# Shaping a minibinder against a Thermoprotei nucleotidyltransferase domain-containing protein

The target is a nucleotidyltransferase domain-containing protein from Thermoprotei.

Target sequence: MGFGVSEDFDKLKRFGWGGFGVVFAIVFGSRVRGRGFKRDWDIAVWIEDVENVVDLQYALARYLGVADRDIDIVVVNNYELLPCTLIVEVLGRGKLIYCRDLDAFLDIKLRILLPCFDFEIDSKKLKLLETQIEAVTREWE

Starting minibinder: SRQKRMTEDIIDRLKGNIREFGRDYAEYGIPENVRQALRDLDATVAEANRRLAAGENSAAVLWDMVDAISNVVMARLGFMDAVEAAQ

The two are predicted to dock like this:
């Protein structure tokens, strides 16, 4: 049965995120992609006070019945310090499970995710160009 | 409204960029998953316009549009990866 994953997401939506000052929470990583080993919960949060992260982690672990080390919390408040590959994984592929203000979260997606997409596209364009130049150079030899 | 206009501008640029890439790498053709994501985006935009006209909350409607844009971009990135791998 595949109920465990969907049931866990529904259970997480009922968690008291607001009591920890969480503005939004997103599950990402292996739990969303359905890859083989589902030991870790990767959860991205926008949180009013980063000092609450330790208490949040503890409470989530108890709520889900797992060890503290099985809960990996990524704080996204400082998005400029995060690599675009992580931003795409969280905001592009992740599943939103709690959001205090949908309009504010939409603004964050537009401001953060879309420039990271542009960066990833530009990086791939440069790699394709390099590959084409290398192929043409080999042909001339 | 600003969010809506920004979202629409992003969609237009995205479609143009995909067409340009498809022309530049015409021997590969635009894959079906990219074509499907584009059709899903068009359907989402059409539905979004009806939902807004019916008075639905604009943030919820625009959320679905941004999701559809994200799906198209991720499909495009996969297409670019496939082209690279074929070279």
């Amino acid at each position: 049965m595949g109920f465990g994953v969907s049931e866990d997401f529904d259970k997480l939506k009922r968690f008291g995120w607001g009591g920890f000052g969480v503005v939004f929470a997103i599950v990402f990583g292996s739990r969303v992609r359905g890859r083989g080993f589902k030991r870790d919960w990767d959860i991205a949060v926008w949180i009013e006070d980063v000092e609450n992260v330790v208490d949040l982690q503890y409470a989530l672990a108890r709520y889900l019945g797992v060890a503290d080390r099985d809960i990996d919390i990524v704080v996204v408040n400082n998005y400029e310090l995060l690599p675009c590959t992580l931003i795409v994984e969280v905001l592009g592929r992740g599943k939103l499970i709690y959001c205090r203000d949908l309009d504010a979260f939409l603004d964050i997606k537009l401001r953060i995710l879309l420039p990271c997409f542009d960066f990833e596209i530009d990086s791939k364009k440069l790699k394709l160009l390099e590959t084409q130049i290398e192929a043409v150079t080999r042909e001339w030899e | 409204s600003r969010q809506k206009r920004m979202t629409e501008d992003i969609i237009d640029r995205l479609k143009g960029n995909i067409r340009e890439f498809g022309r530049d790498y015409a021997e590969y053709g635009i894959p079906e998953n990219v074509r499907q994501a584009l059709r899903d985006l068009d359907a989402t935009v059409a539905e979004a316009n009806r939902r807004l006209a019916a008075g639905e909350n604009s943030a919820a409607v625009l959320w679905d549009m941004v999701d559809a844009i994200s799906n198209v971009v991720m499909a495009r990135l996969g297409f670019m990866d496939a082209v690279e791998a074929a070279q």

All structures and changes in binding described here are computed predictions, not laboratory measurements.

## The contact faces of helices 1 and 3

Trial 1 makes S70→W + R76→D in binder helix 3. S70 rests on target F117, while R76 touches target I121 and lies near the like charge of K125. The pair ranks lower than the parent, meaning the best design so far, and is dropped. The variant cannot be placed reliably on the target, so contacts offer no explanation, and neither mutation can be blamed alone.

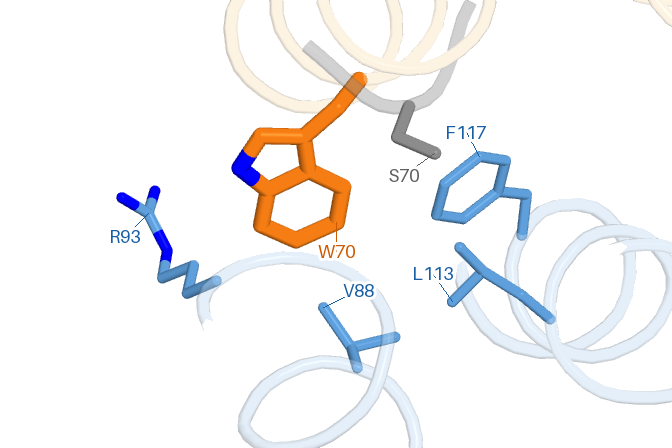
Binder S70→W near target V88, R93, L113 and F117, with the old side chain gray, the new one orange and target residues blue. Throughout, dashed lines are the polar contacts of just the one model drawn; the discussion ignores those that don't recur across predictions.

Trial 2 makes Q3→R in helix 1, where the glutamine lies against target L106 and L110. Predicted affinity hardly moves, and the parent stays. The arginine forms a salt bridge with target D103, which may offset the loss of packing against the leucines.

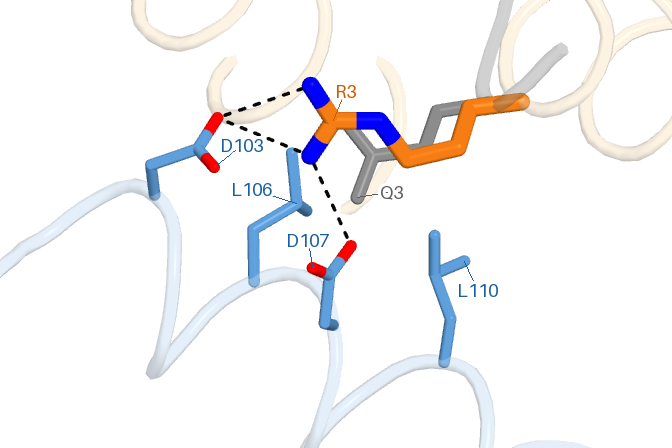
Binder Q3→R with target D103, L106, D107 and L110.

In trial 3, M80→L replaces a helix 3 methionine nestled among target I121, K124 and K125. Predicted affinity falls sharply, so M80 remains. There is no dependable model of the complex to show why, though a shorter, branched side chain may lack the reach this site needs.

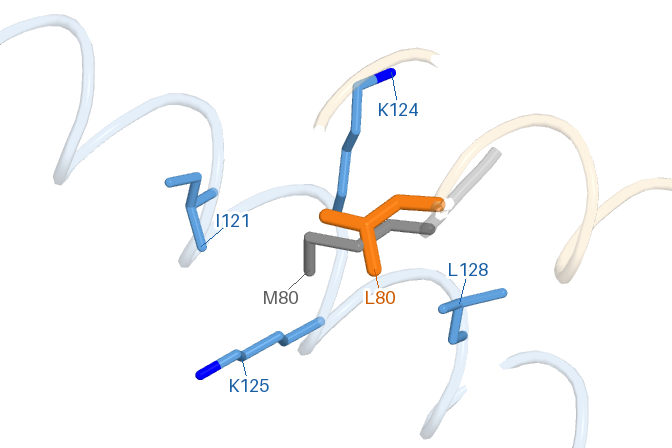
Binder M80→L with target I121, K124, K125 and L128.

Trial 4, I10→S, alters a helix 1 residue that touches target L114. The variant is a far better predicted binder and becomes the parent. Serine still meets L114, while binder R13 gains a salt bridge to target D118 and binder I69 settles against target F117. The smaller side chain probably lets the helices seat more closely. A hydrophobic residue can match its neighbor's chemistry and still be too bulky.

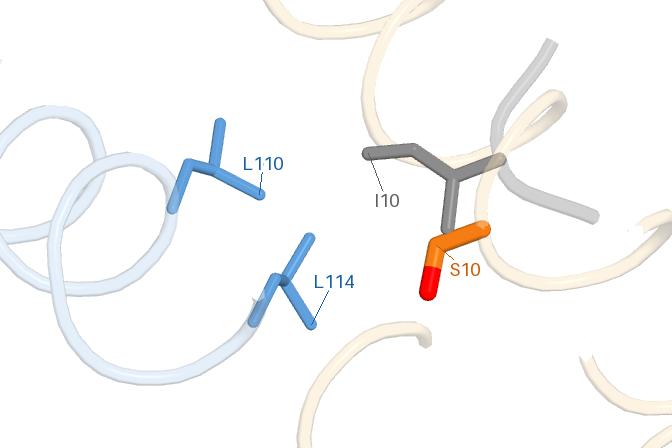
Binder I10→S with target L110 and L114.

## Around the target's leucine patch, L102 to L110

Trial 5 makes W63→L in helix 3, where the tryptophan contacts target L96, L102, F105 and K109. Predicted affinity rises greatly, and the mutation is carried forward with S10. Leucine gives up target L96, keeps the other partners and adds L106. It seems to fit this largely nonpolar patch better than a broad, rigid ring does.

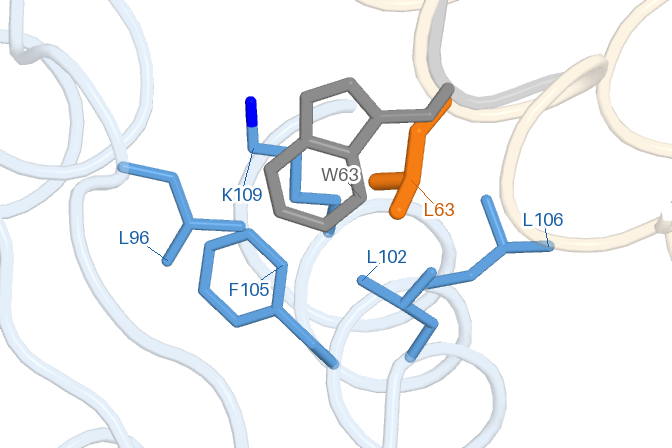
Binder W63→L with target L96, L102, F105, L106 and K109.

Trial 6 combines Q3→M + L63→F. In the parent, Q3 touches target L106 and L110, and L63 touches target L102, F105, L106 and K109. The combination ranks far lower and is discarded. M3 keeps both leucine contacts and adds target D107, while F63 reaches target L96 but leaves L106 and K109. An aromatic ring at 63 may again fit poorly, although the loss of the glutamine could also be responsible.

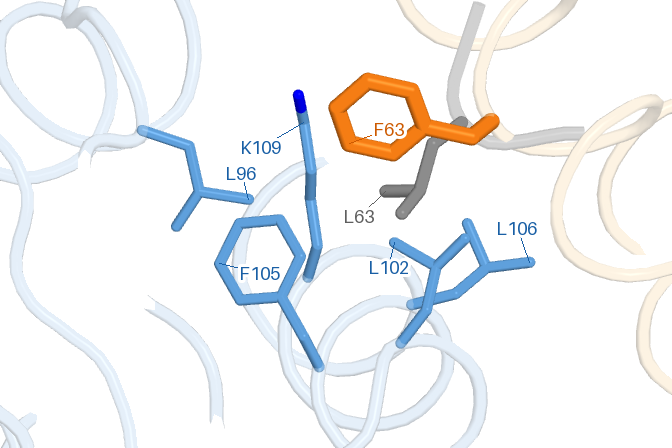
Binder L63→F with target L96, L102, F105, L106 and K109.

In trial 7, D67→G replaces a helix 3 aspartate that forms a salt bridge with target K109. The ranking is essentially unchanged, and the parent is kept. Glycine makes no persistent contact with the target, so the bridge appears to add little, as is common for ion pairs that compete with water.

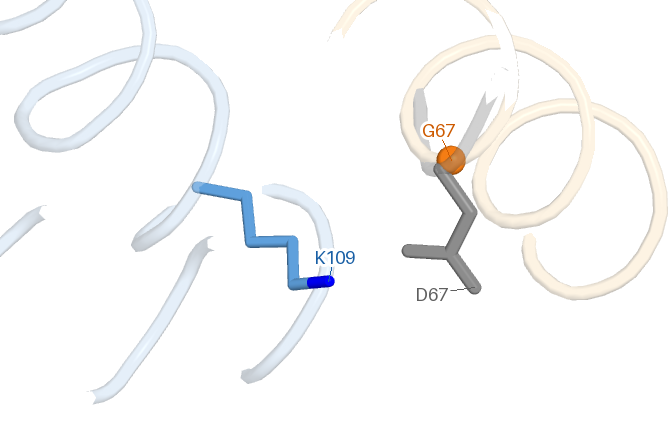
Binder D67→G with target K109.

Trial 8 tests A60→M at a helix 3 position that only grazes target L102. It is expected neither to help nor to hurt, and is not retained. Methionine also just brushes L102, suggesting that its extra length finds nothing to fill.

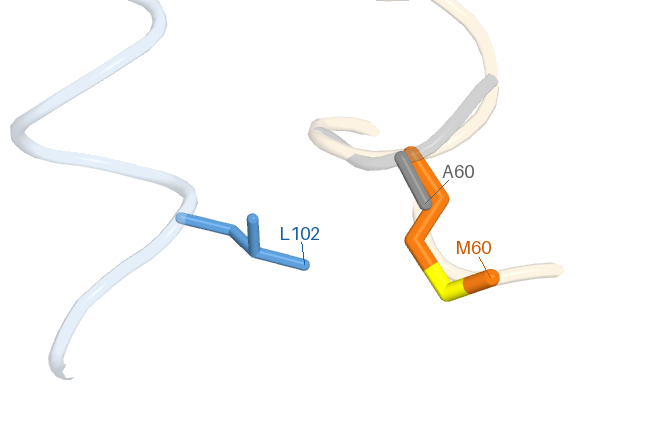
Binder A60→M with target L102.

Trial 9 makes T7→I in helix 1, where threonine has only marginal contact with target L110. Predicted affinity holds steady, leaving the parent in place. Isoleucine packs against L110, but binder Q3 loses target L106, so the gain and loss may cancel.

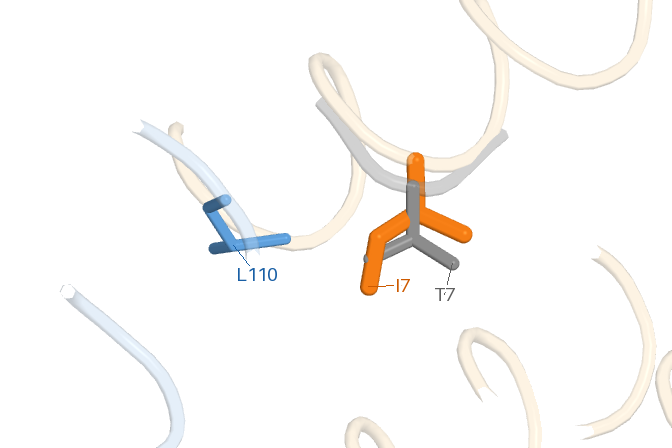
Binder T7→I with target L110.

Trial 10, Q3→I, changes the glutamine lying on target L106 and L110. The result is a much poorer predicted binder and is set aside. I3 only skims target L110. Despite new contacts from binder V66 and D81, binder M6, R13 and I69 lose their respective target partners L110, D118 and F117. Isoleucine branches close to the backbone and may shift the helix in a way that the longer, more flexible glutamine and arginine do not.

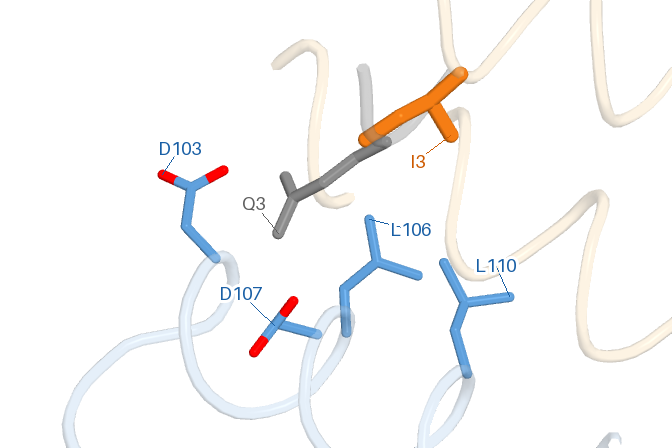
Binder Q3→I with target D103, L106, D107 and L110.

Trial 11 pairs Q3→R + Y25→E. Q3 contacts target L106 and L110, and Y25, in a binder loop, rests on target L128. Together the mutations are expected to hurt severely, and neither is kept. R3 bridges to target D101 and touches D103, while E25 has no lasting partner. The binder shifts, making some new helix 1 contacts but losing those of its M6, F21 and L62. Since Q3→R was neutral in an earlier parent, the likelier cause is the exchange of an aromatic ring for a charge beside target L128, though that mutation is not tested alone.

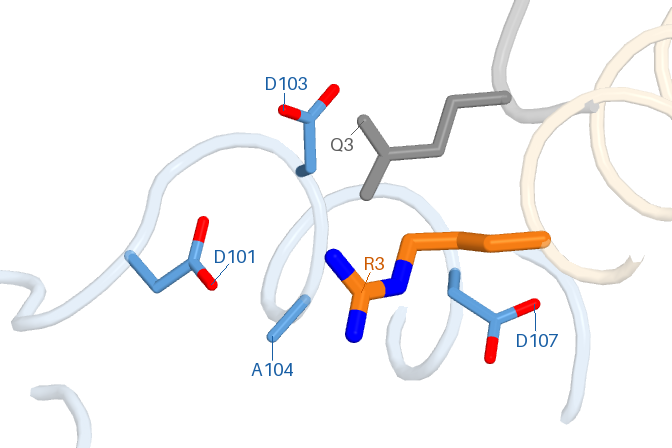
Binder Q3→R with target D101, D103, A104 and D107, the old binder superimposed on the new pose.

## The end of helix 3, facing target K124 to T131

Trial 12 makes M80→W at the position contacting target I121, K124 and K125. The variant ranks roughly level with the parent, which stays. Tryptophan trades target I121 for L128, and nearby contacts rearrange: binder F21 loses L128, for example, while binder V73 picks up I121. Taken with the leucine variant, made in an earlier parent, this suggests that reach matters here and extra bulk is tolerated.

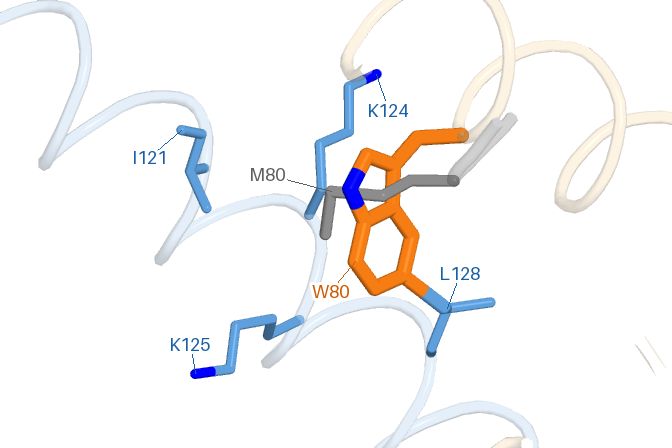
Binder M80→W with target I121, K124, K125 and L128.

Trial 13 joins T7→I + E84→Q. T7 lightly brushes target L110, while E84 lies against target K127 and L128 and forms a salt bridge with the lysine. Predicted affinity is little changed, and the pair is not adopted. I7 again gains target L110 as binder Q3 loses L106. Q84 keeps target L128 and hydrogen-bonds to T131, plausibly replacing one polar interaction with another of similar worth.

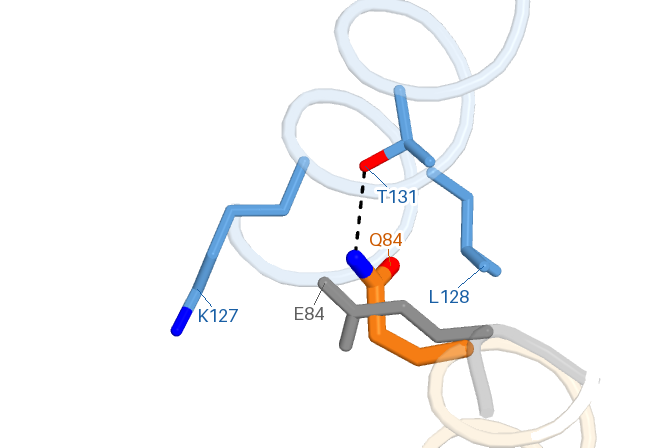
Binder E84→Q with target K127, L128 and T131.

## The surface around target F117 and I121

In trial 14, M74→W enlarges a helix 3 residue touching target V88, G92, R93 and F117. It is neither a better nor a poorer predicted binder, so methionine stays. Tryptophan keeps these partners and hydrogen-bonds to the backbone of G92. That gain may be offset as binder I69 loses target F117 and binder M80 loses target I121.

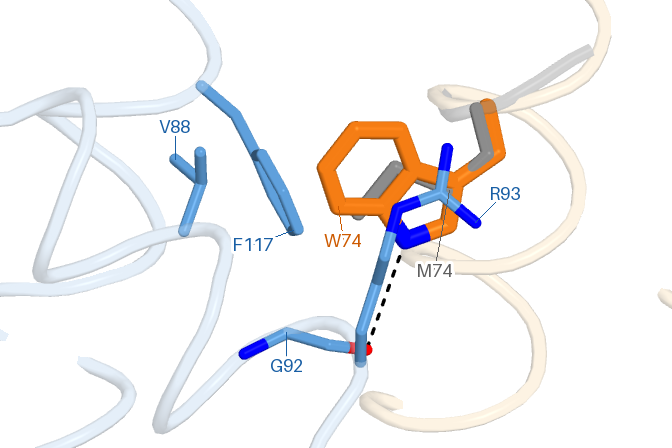
Binder M74→W with target V88, G92, R93 and F117.

Trial 15 makes R13→H + L77→W. R13 forms the salt bridge to target D118, and L77 in helix 3 lies on target I121 and K124. The ranking scarcely shifts, and the parent stands. W77 extends to target V88, F117 and E120, but H13 hardly reaches target D118, and binder I69 and M74 lose packing. The tryptophan seems largely to take over surface that its neighbors already covered.

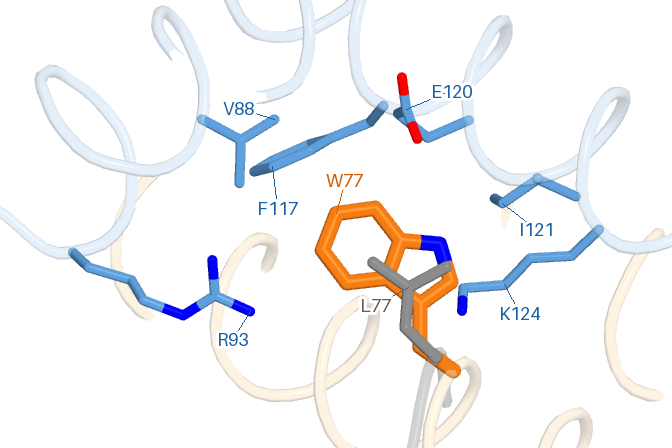
Binder L77→W with target V88, R93, F117, E120, I121 and K124.

Trial 16 tests L14→I in helix 1, at the fringe of target I121. Predicted affinity stays about where it was, and leucine is retained. Isoleucine makes an equally faint contact, which probably explains why its shape matters little.

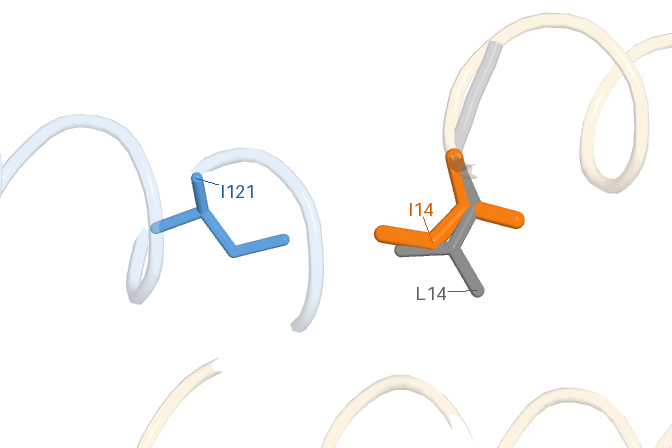
Binder L14→I with target I121.

Trial 17 combines L62→W + L77→E in helix 3. L62 touches target L106, and L77 touches target I121 and K124. The pair is expected to make little difference and is not carried forward. W62 still meets L106. E77 keeps K124 and forms a salt bridge with target R93, but also approaches the negative charge of target E120, so attraction and repulsion may balance.

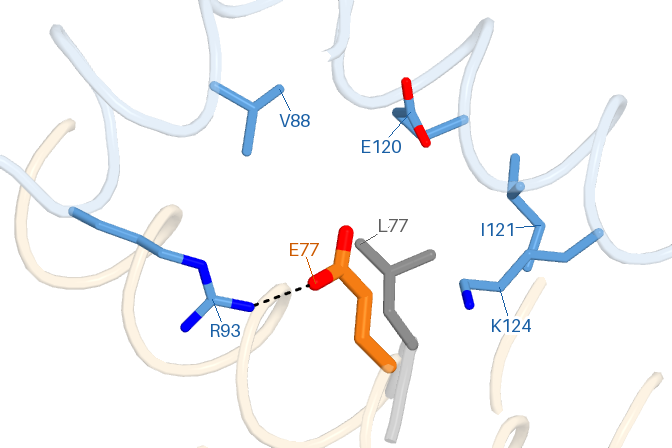
Binder L77→E with target V88, R93, E120, I121 and K124.

Trial 18 makes S70→Y + R76→F, where S70 rests on target F117 and R76 on target I121. The variant ranks higher and becomes the parent. Y70 spreads across target V88, G92, R93 and F117, taking over G92 and R93 from binder M74. F76 keeps I121, and binder N17 now touches I121 and hydrogen-bonds to target K125. Wider packing and the removal of a positive charge near K125 could both contribute, but their effects are not separated. Trial 1 changed the same positions in a different parent and ranked lower, so the choice of side chains or their surroundings likely matters.

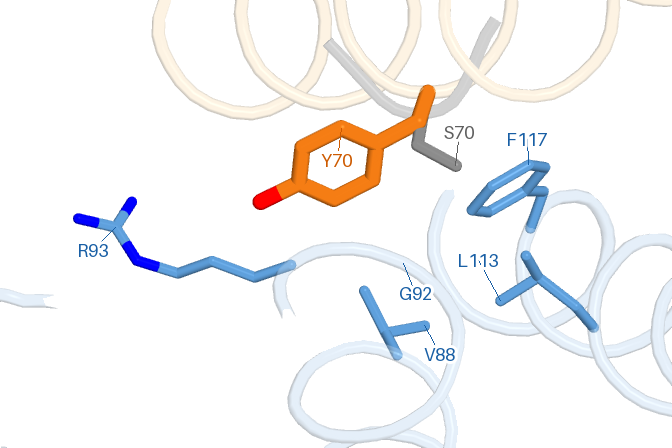
Binder S70→Y with target V88, G92, R93, L113 and F117.

## The whole interface

The best design overall comes from trial 18. It carries I10→S + W63→L + S70→Y + R76→F, ranks far higher than the start and has a confidently predicted interface.

Final sequence: SRQKRMTEDSIDRLKGNIREFGRDYAEYGIPENVRQALRDLDATVAEANRRLAAGENSAAVLLDMVDAIYNVVMAFLGFMDAVEAAQ

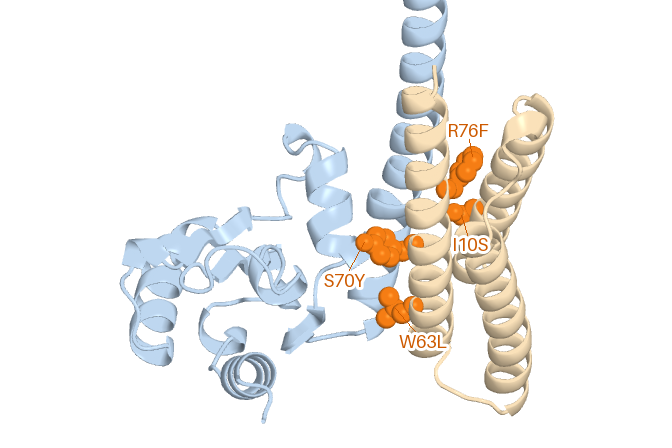
The final complex, with the target pale blue, the binder pale orange and side chains that differ from the start as orange spheres.

The predictions favor a binder that lays two helices along the target's nonpolar surface, with side chains sized to each site. The clearest preferences are a small serine at binder position 10, against target L114, and leucine rather than tryptophan at 63, against target F105, L106 and K109. Tyrosine at 70 and phenylalanine at 76 are favored as a pair over target V88, F117 and I121. Position 3 suits a long, flexible polar residue such as glutamine, and position 80 needs the reach of methionine or tryptophan. The binder's aromatic F21 and Y25 cover target L128 and are probably worth preserving.

The predictions disfavor isoleucine at binder positions 3 and 10 and leucine at 80, along with the combinations S70→W + R76→D, Q3→M + L63→F and Q3→R + Y25→E. They give little reward for extra bulk at 7, 60, 62, 74 or 77, and the salt bridges from binder D67 and E84 appear dispensable. On this target, a new contact is best judged together with the contacts it displaces.